# A Helical Minibinder on the Surface of a Bacterial Tyrosine Phosphatase Domain Protein

The surface covered by this binder is a patchwork: acidic side chains stand around a few exposed aromatic and aliphatic ones, with scattered arginines between them. It belongs to a tyrosine-specific protein phosphatase domain-containing protein from an Acidobacteriota bacterium. Enzymes of this family remove phosphate groups from tyrosine.

Target sequence: MLFDYDEIIPGRLCVGTFVRPEDVRHLEDIGTTCIVSLQTDDDLAAYGVSLGDVLRACRGAGIEHRRVSTPDFDRAALAVKLPLCVAEVEAAIAPKSARVYLHCTAGINRSPTTAAAFLIRSRGYTAQEAYVYVVSRRDCEPYLEILERYEKILKGIL

Starting binder, a minibinder of 93 residues: MEEDLSPRLREVLRQMDEFLPRLEEMARHPERYTDLEEVAEMYAQARRLLRLFDENLSEEPSPDDPEVKRRYYRFQRYFIRLHRYYRQLRRQQ

Predicted structure:
Amino acid sequence: MLFDYDEIIPGRLCVGTFVRPEDVRHLEDIGTTCIVSLQTDDDLAAYGVSLGDVLRACRGAGIEHRRVSTPDFDRAALAVKLPLCVAEVEAAIAPKSARVYLHCTAGINRSPTTAAAFLIRSRGYTAQEAYVYVVSRRDCEPYLEILERYEKILKGIL
Amino acid sequence: MEEDLSPRLREVLRQMDEFLPRLEEMARHPERYTDLEEVAEMYAQARRLLRLFDENLSEEPSPDDPEVKRRYYRFQRYFIRLHRYYRQLRRQQ
Repeated sequence: MLFDYDEIIPGRLCVGTFVRPEDVRHLEDIGTTCIVSLQTDDDLAAYGVSLGDVLRACRGAGIEHRRVSTPDFDRAALAVKLPLCVAEVEAAIAPKSARVYLHCTAGINRSPTTAAAFLIRSRGYTAQEAYVYVVSRRDCEPYLEILERYEKILKGIL
Repeated sequence: MEEDLSPRLREVLRQMDEFLPRLEEMARHPERYTDLEEVAEMYAQARRLLRLFDENLSEEPSPDDPEVKRRYYRFQRYFIRLHRYYRQLRRQQ
């Protein structure tokens, strides 16, 4: 079984692996209100995942689906898109009852980086604090250099 | 072609291909891989290879080579199984 995740913010934000149509039922059962996917079309194709079938399952479960495609092989592209990725998480988590499932393919790099960036932007963490916190919740490798640059941009230093 | 890749990326891909049969065996026969230290070392090595791949690919002029992508996604597929198995084994300790 490839489906795996951890809570980053208890009751509010999970980070994990990609979602198949059959995984949506479990996400419904744990109270997920929105999925934020960072997968590209290439990522979906590599694992034979039909986006249409995932979207159909989400509609049936009452789960909102948002996607910000971030290439798996391109740290520069992720750094450029990171404000948009964070904005989608902010929008998804804004309702008090919201529970967000944020993912990429492996749940190792792109989605943990986005979760850490959300903590910097919306919860007052430094880049190092956000990195340490996310790694303490999930065995993953956020891109610390991207987080440090993001923090400097938010502070007006860059 | 592989000869069009940087020497470092070629070496990472070679190491990924060399390691893959062990990951495939673990996926087929997890009962043979019950030593937490051994599985942790496999996981650390697989993570290192994925990190090196990502670092070296960003220096390539053409990251969209279908053969490179195919080899990467094949390795990643078994890495995801290893990550989940390592997590399960660690929690049982």

On the target, the acidic residues include D4, D6, D42, D43, D72, D139 and E141, while F18, Y47, F73 and I108 offer greasy or aromatic surface. R20, R75 and R138 supply positive charge. The binder met this surface with its second and third helices. In helix 2, Y43, R47 and R51 faced D139 to E141, and F53, D54, E55 and L57 lay near F73 and R75. In helix 3, K69, Y72, Y73, Q76, R77 and I80 crossed the middle of the site, and H83, R84, R87 and R91 reached toward the target's first residues.

No binding was measured here: the structures and the outcomes alike are computed predictions. Each trial started from the best design so far, called the template.

Trial 1. The mutation was R47→H, in helix 2 of the binder. R47 formed salt bridges with the target's D139 and E141, packed against E141, and used its side chain to hydrogen-bond the backbone of C140. R47→H, binder against the target: a predicted regression from the template, plain rather than severe. The model could not place the mutant reliably, so the contacts of H47 are unknown. Histidine is shorter than arginine and mostly uncharged at neutral pH, which probably suited this acidic corner less well. The template stayed as it was.

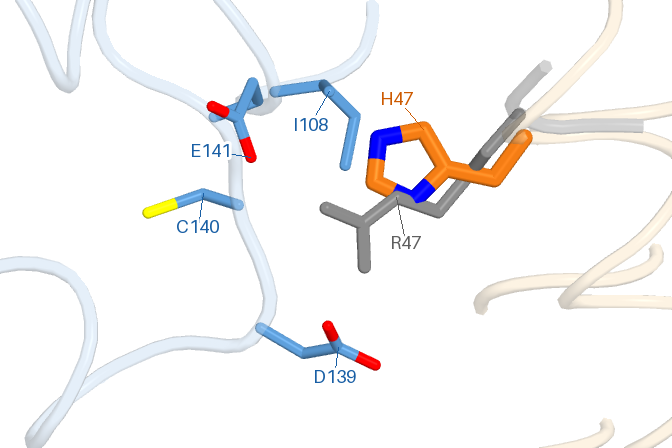
Close-up of R47→H, with the old side chain in gray, the new one in orange and the target's I108, D139, C140 and E141 in blue. These views use one predicted model apiece and draw its polar contacts as dashes; the description keeps to bonds found in a majority of the models.

Trial 2. The mutation was S58→K, near the end of helix 2. S58 had no steady contact with the target. With S58→K, the binder was predicted to bind the target more tightly, by a plain margin. K58 formed a salt bridge with the target's E145, though it also came close to R75, which carries the same charge. Elsewhere, the binder's Q76 no longer packed against Y47. The likely benefit was a new charge pairing where the serine had offered nothing. S58→K was carried into the template.

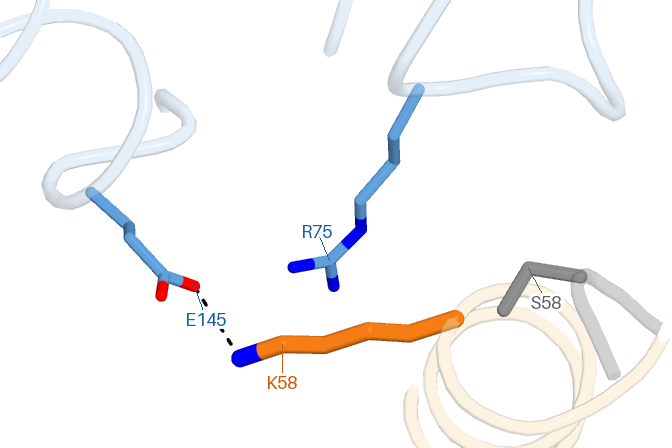
Close-up of S58→K beside the target's R75 and E145.

Trial 3. Three mutations were made together: Y43→F and R47→Q in helix 2, and F79→V in helix 3. Y43 hydrogen-bonded and packed against the target's D139, R47 held its salt bridges with D139 and E141, and F79 packed on I108. If these three are applied to the binder, binding is predicted to go down, and by a large amount. No dependable pose emerged, so the new contacts cannot be read. The set removed a hydroxyl, a positive charge and an aromatic ring, and any of these losses might have mattered; the trial does not separate them. The template was unchanged.

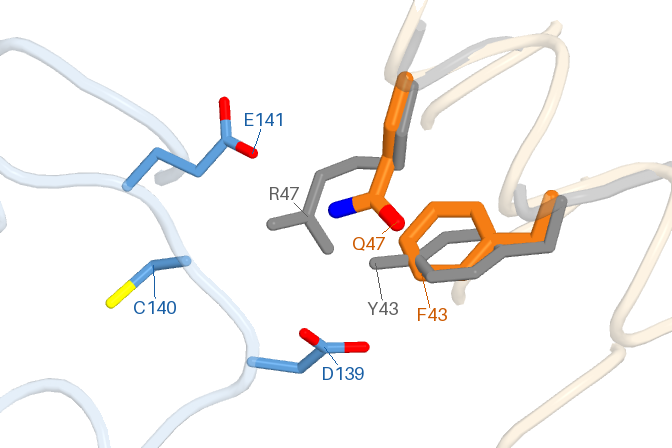
Close-up of Y43→F and R47→Q, laid onto the earlier design's pose, near the target's D139, C140 and E141.

Trial 4. Three neighbors in helix 2 changed: R47→K, D54→N and E55→S. R47 bridged to the target's D139 and E141. D54 formed a salt bridge with R75, and hydrogen-bonded and packed against Y143; E55 made only marginal contact with R75. The thing to know about this set is that it was predicted to weaken the interaction with the target severely. Again the model settled on no reliable arrangement. Lysine keeps the positive charge of R47, whereas the other two mutations removed negative charge facing R75, a plausible but unproven source of the loss. The template stood.

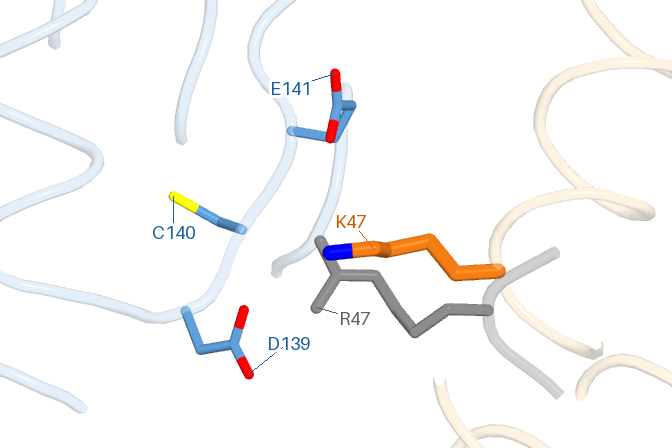
Close-up of R47→K near the target's D139, C140 and E141.

Trial 5. The mutation was I80→A, in the middle of helix 3. I80 packed against four target residues: F18, Y47, T105 and A106. I80→A was predicted to render the binder far less potent at binding the target than the template. The mutant's placement was too uncertain for its contacts to be described. Alanine is much smaller than isoleucine, so it probably left this pocket poorly filled. The mutation was not kept.

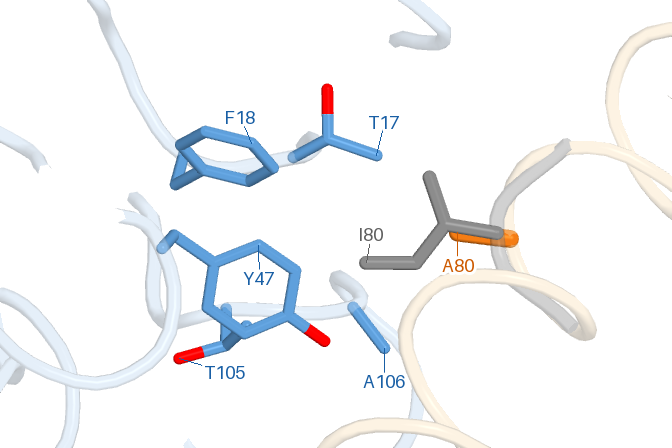
Close-up of I80→A, laid onto the earlier design's pose, among the target's T17, F18, Y47, T105 and A106.

Trial 6. The mutation was Q76→R, one helical turn before I80. Q76 hydrogen-bonded to the target's Y47 and D72 and packed on T105. With Q76→R in place, predicted binding fell sharply. The computed complex was not trustworthy enough to show what R76 touched. Arginine could in principle pair with D72, so charge alone does not account for the result; its greater bulk may have been hard to accommodate. Q76 remained in the template.

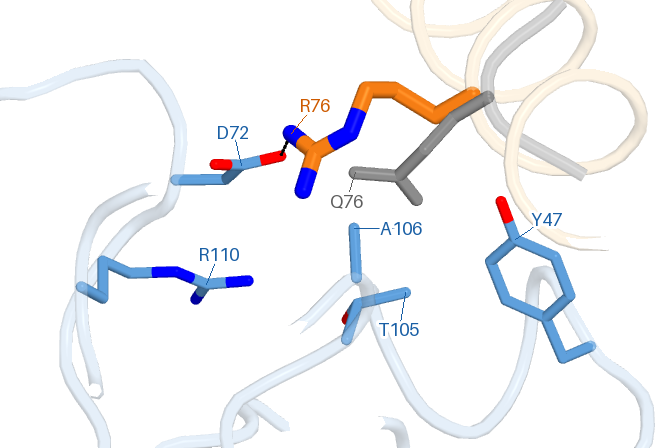
Close-up of Q76→R near the target's Y47, D72, T105, A106 and R110.

Trial 7. The mutation was H83→R, in helix 3. H83 hydrogen-bonded to the target's D4 and, through its side chain, to the backbone of D139. H83→R, binder against the target: a large predicted improvement on the template. R83 formed a salt bridge with D4 and packed on it, and kept the hydrogen bond to the backbone of D139, despite lying near the like-charged R138. Other contacts shifted too: Q76 packed on A106, and R84 hydrogen-bonded to T17 but came near R20, while Y72 and Q76 lost their hydrogen bonds to D72 and R84 lost one to the backbone of F3. A full positive charge beside D4 is the likeliest reason for the gain. H83→R joined the template.

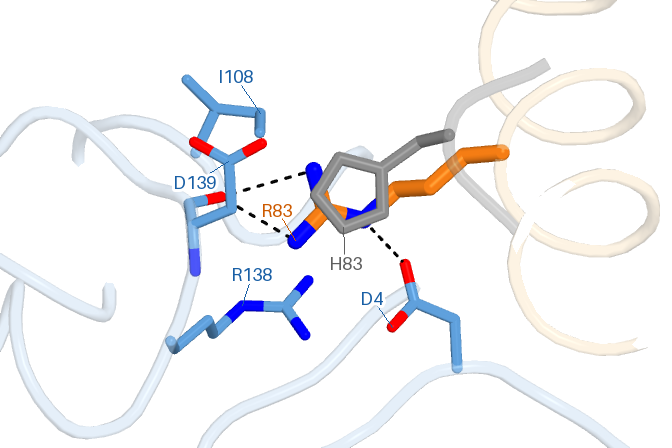
Close-up of H83→R with the target's D4, I108, R138 and D139.

Trial 8. The mutation was R47→N, this time alone. R47 still formed salt bridges with the target's D139 and E141. With R47→N, the binder was predicted to bind the target much less tightly. N47 had no steady contact with the target, and the binder as a whole took up a different pose. Asparagine is short and uncharged, so it could not replace the salt bridges, which may have helped hold the template's pose. R47 was retained.

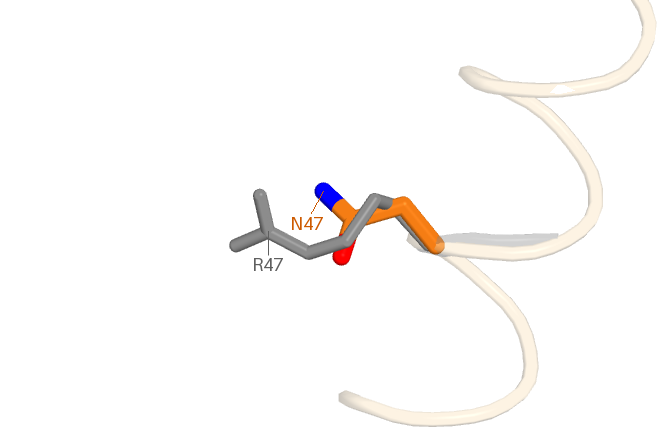
Close-up of R47→N, with the old binder laid onto the new pose and no target residue near enough to be drawn.

Trial 9. Three mutations came together: R47→A and D54→H in helix 2, and K69→L in helix 3. R47 bridged to the target's D139 and E141; D54 bridged to R75 and both hydrogen-bonded and packed against Y143; K69 bridged to D42 and packed on F73. If this set is applied to the binder, binding is predicted to go down by a large amount. No firm pose was available for the mutant. All three positions gave up a charge that had been paired with the target, a likely cause in sum, though no single mutation can be blamed. The template did not change.

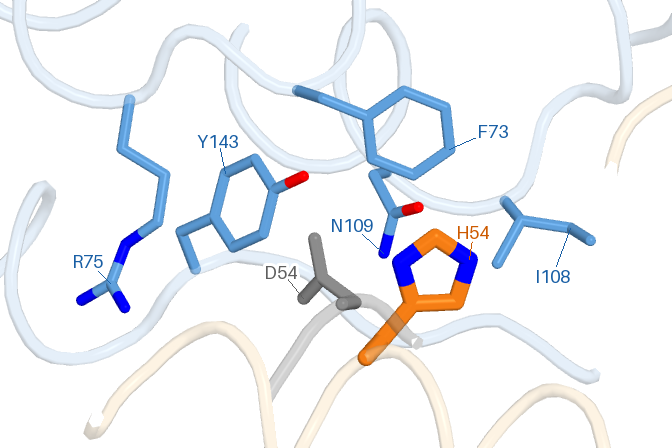
Close-up of D54→H near the target's F73, R75, I108, N109 and Y143.

Trial 10. The mutation was L57→M, in helix 2. L57 packed against the target's F73. The thing to know about L57→M is that it was predicted to strengthen the interaction with the target, by a plain margin. M57 packed on the same F73. Around it, Y72 regained a hydrogen bond to D72, Q76 packed on Y47 and R83 packed on I108, while Y73 lost its packing on F73 and Q76 its packing on A106. The contact at position 57 itself was unchanged in kind, so the contacts do not clearly explain the gain. L57→M entered the template.

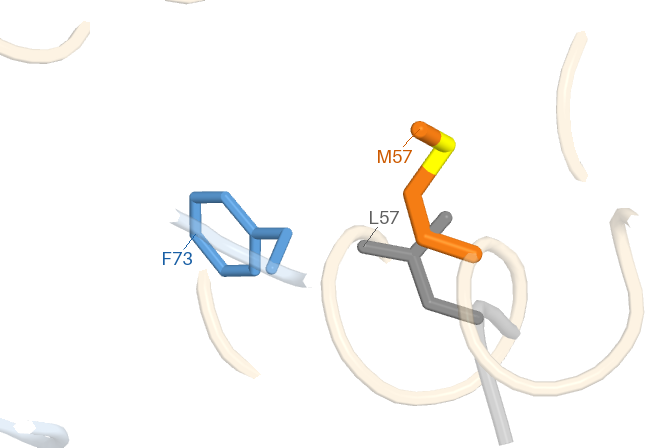
Close-up of L57→M against the target's F73.

Trial 11. Three mutations were combined: R47→A in helix 2, with Y72→V and I80→E in helix 3. R47 bridged to the target's D139, Y72 hydrogen-bonded to D72 and packed on D72 and F73, and I80 packed on F18, Y47, T105 and A106. The set was predicted to render the binder far less potent than the template. The model offered no pose worth interpreting. I80→E put a negative charge among largely uncharged neighbors, which probably hurt, but the other two losses cannot be separated from it. All three original residues stayed.

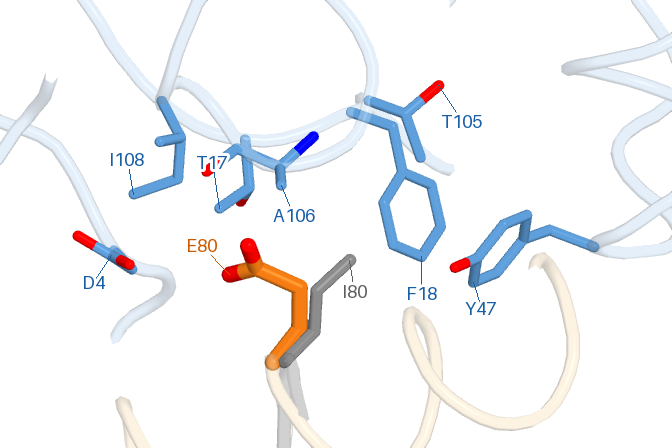
Close-up of I80→E, laid onto the earlier design's pose, near the target's D4, T17, F18, Y47, T105, A106 and I108.

Trial 12. The mutation was R83→E, at the position changed in trial 7. R83 now bridged to the target's D4 and D139, packed on D4 and I108, and hydrogen-bonded to the backbone of D139, with R138 close by. With R83→E in place, predicted binding fell steeply. The mutant could not be positioned with confidence. Glutamate would bring negative charge toward two aspartates, so repulsion is the likely reason, even with R138 nearby. R83 was kept.

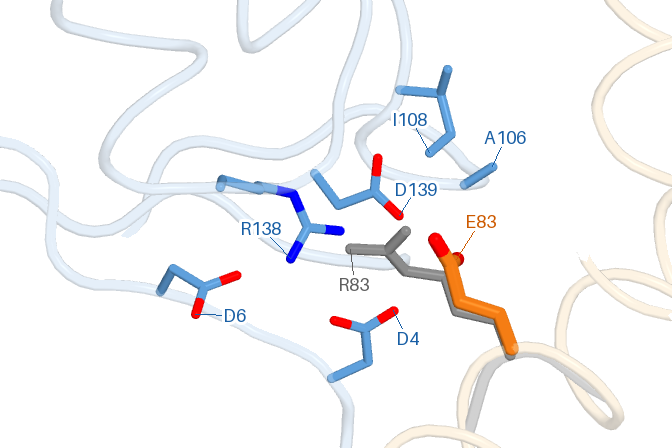
Close-up of R83→E, laid onto the earlier design's pose, near the target's D4, D6, A106, I108, R138 and D139.

Trial 13. The mutation was Y72→F, in helix 3. Y72 hydrogen-bonded to the target's D72 and packed on D72 and F73. Y72→F, binder against the target: about level with the template, by prediction. F72 kept the packing on D72 and F73 without the hydrogen bond, and K69 gained packing on F73. The aromatic ring, which both residues share, seems to have mattered more than the hydroxyl. The template kept Y72.

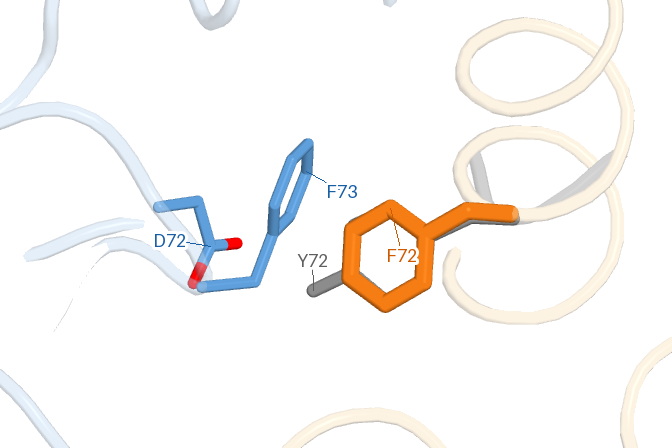
Close-up of Y72→F beside the target's D72 and F73.

Trial 14. The mutation was K58→P, at the position changed in trial 2. By now K58 packed along the target's R75, in spite of the like charge, and no longer bridged to E145. With K58→P, the binder was predicted to bind the target much less tightly. P58 only grazed F73 and R75. Q76 exchanged packing on Y47 for packing on A106; R83 lost its packing on I108 and its salt bridge with D139 but hydrogen-bonded to the backbone of A106, and R84 did so to the backbone of M1. Proline is shorter than lysine and uncharged, which may account for part of the loss. K58 stayed.

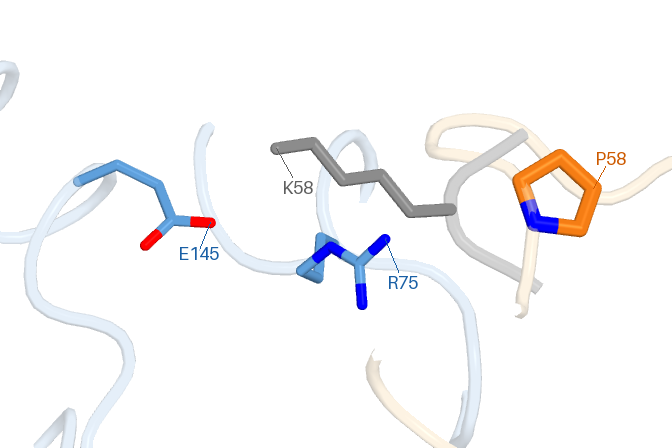
Close-up of K58→P near the target's R75 and E145.

Trial 15. The mutation was K69→Y, in helix 3. K69 formed a salt bridge with the target's D42. If K69→Y is applied to the binder, binding is predicted to go down markedly. No settled pose was found, so any contacts of Y69 remain unknown. Tyrosine carries no positive charge to pair with D42, a probable reason for the loss. The template again went forward unaltered.

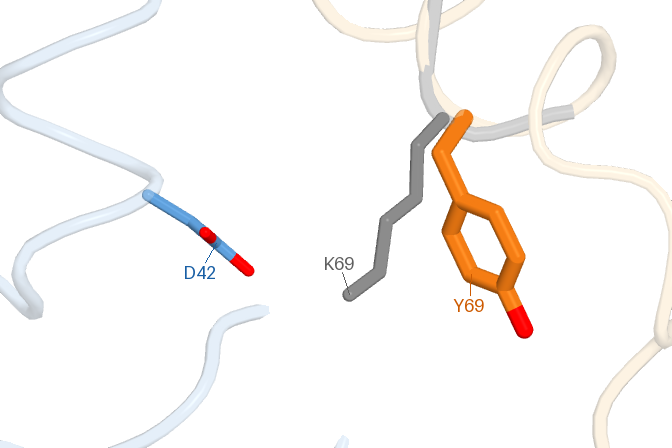
Close-up of K69→Y, laid onto the earlier design's pose, beside the target's D42.

Trial 16. Three mutations were made together: D54→L in helix 2, and R77→Q and R81→E in helix 3. D54 bridged to the target's R75, hydrogen-bonded to Y143 and packed on F73 and Y143. R77 packed on Y47, its side chain hydrogen-bonding the backbone of A46 and its own backbone hydrogen-bonding Y47; R81 had no steady contact. The thing to know about this set is that it was predicted to strengthen the interaction with the target, by a plain margin. L54 packed on F73, Q77 kept all of R77's contacts, and E81 came only marginally near M1. E55 took up a salt bridge with R75 and K69 packed on F73, while Q76 lost its packing on Y47. Greasy L54 against aromatic F73 may have helped, but the three contributions cannot be told apart. All three entered the template.

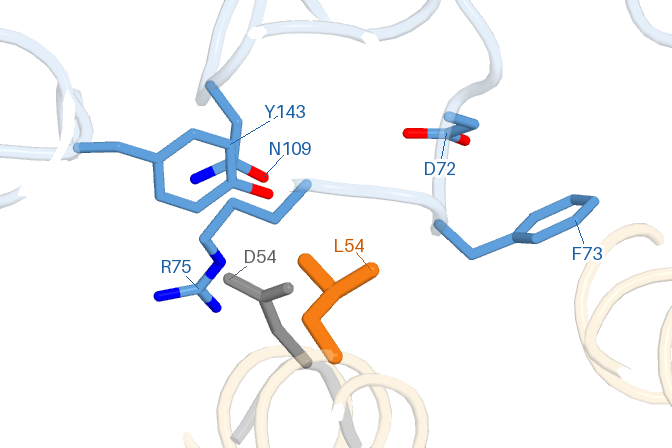
Close-up of D54→L near the target's D72, F73, R75, N109 and Y143.

The design from trial 16 was the best overall, with a large predicted improvement over the start. It carried D54→L, L57→M, S58→K, R77→Q, R81→E and H83→R.

Final binder: MEEDLSPRLREVLRQMDEFLPRLEEMARHPERYTDLEEVAEMYAQARRLLRLFLENMKEEPSPDDPEVKRRYYRFQQYFIELRRYYRQLRRQQ

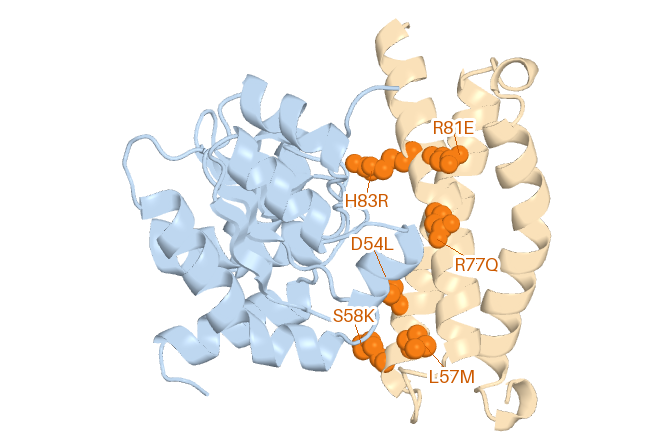
The whole final complex, with the target in pale blue, the binder in pale orange and the side chains that differ from the start as orange spheres.

What this target wants, as far as the predictions show, is positive charge at its acidic edges and well-fitted greasy or aromatic side chains between them. At position 47 they favor arginine, facing D139 and E141: histidine and asparagine each lost ground alone, and glutamine, lysine and alanine appeared only in losing combinations. At position 83 they favor arginine over histidine, and strongly over glutamate, beside D4 and D139. At position 69 they favor lysine, opposite D42; tyrosine failed alone, and leucine failed in company.

In the center, position 80 calls for a side chain as large as isoleucine to meet F18, Y47, T105 and A106. Alanine was too little, and glutamate fared badly within a set. Q76 is best left alone, since the one replacement tried, arginine, cost a great deal. Position 72 appears to need an aromatic ring against F73 and tolerates losing the hydroxyl; valine there was tested only alongside other changes.

Around F73 and R75, methionine was preferred to leucine at position 57, and lysine to both serine and proline at 58. Leucine at 54 belonged to a successful set, while asparagine and histidine there belonged to failed ones, so its own worth is still unsettled. The same caution covers Y43, E55, F79, R77 and R81, which were never changed singly. Above all, the predictions advise against removing positive charge that faces the target's aspartates, and against shrinking the side chain that fills the central pocket.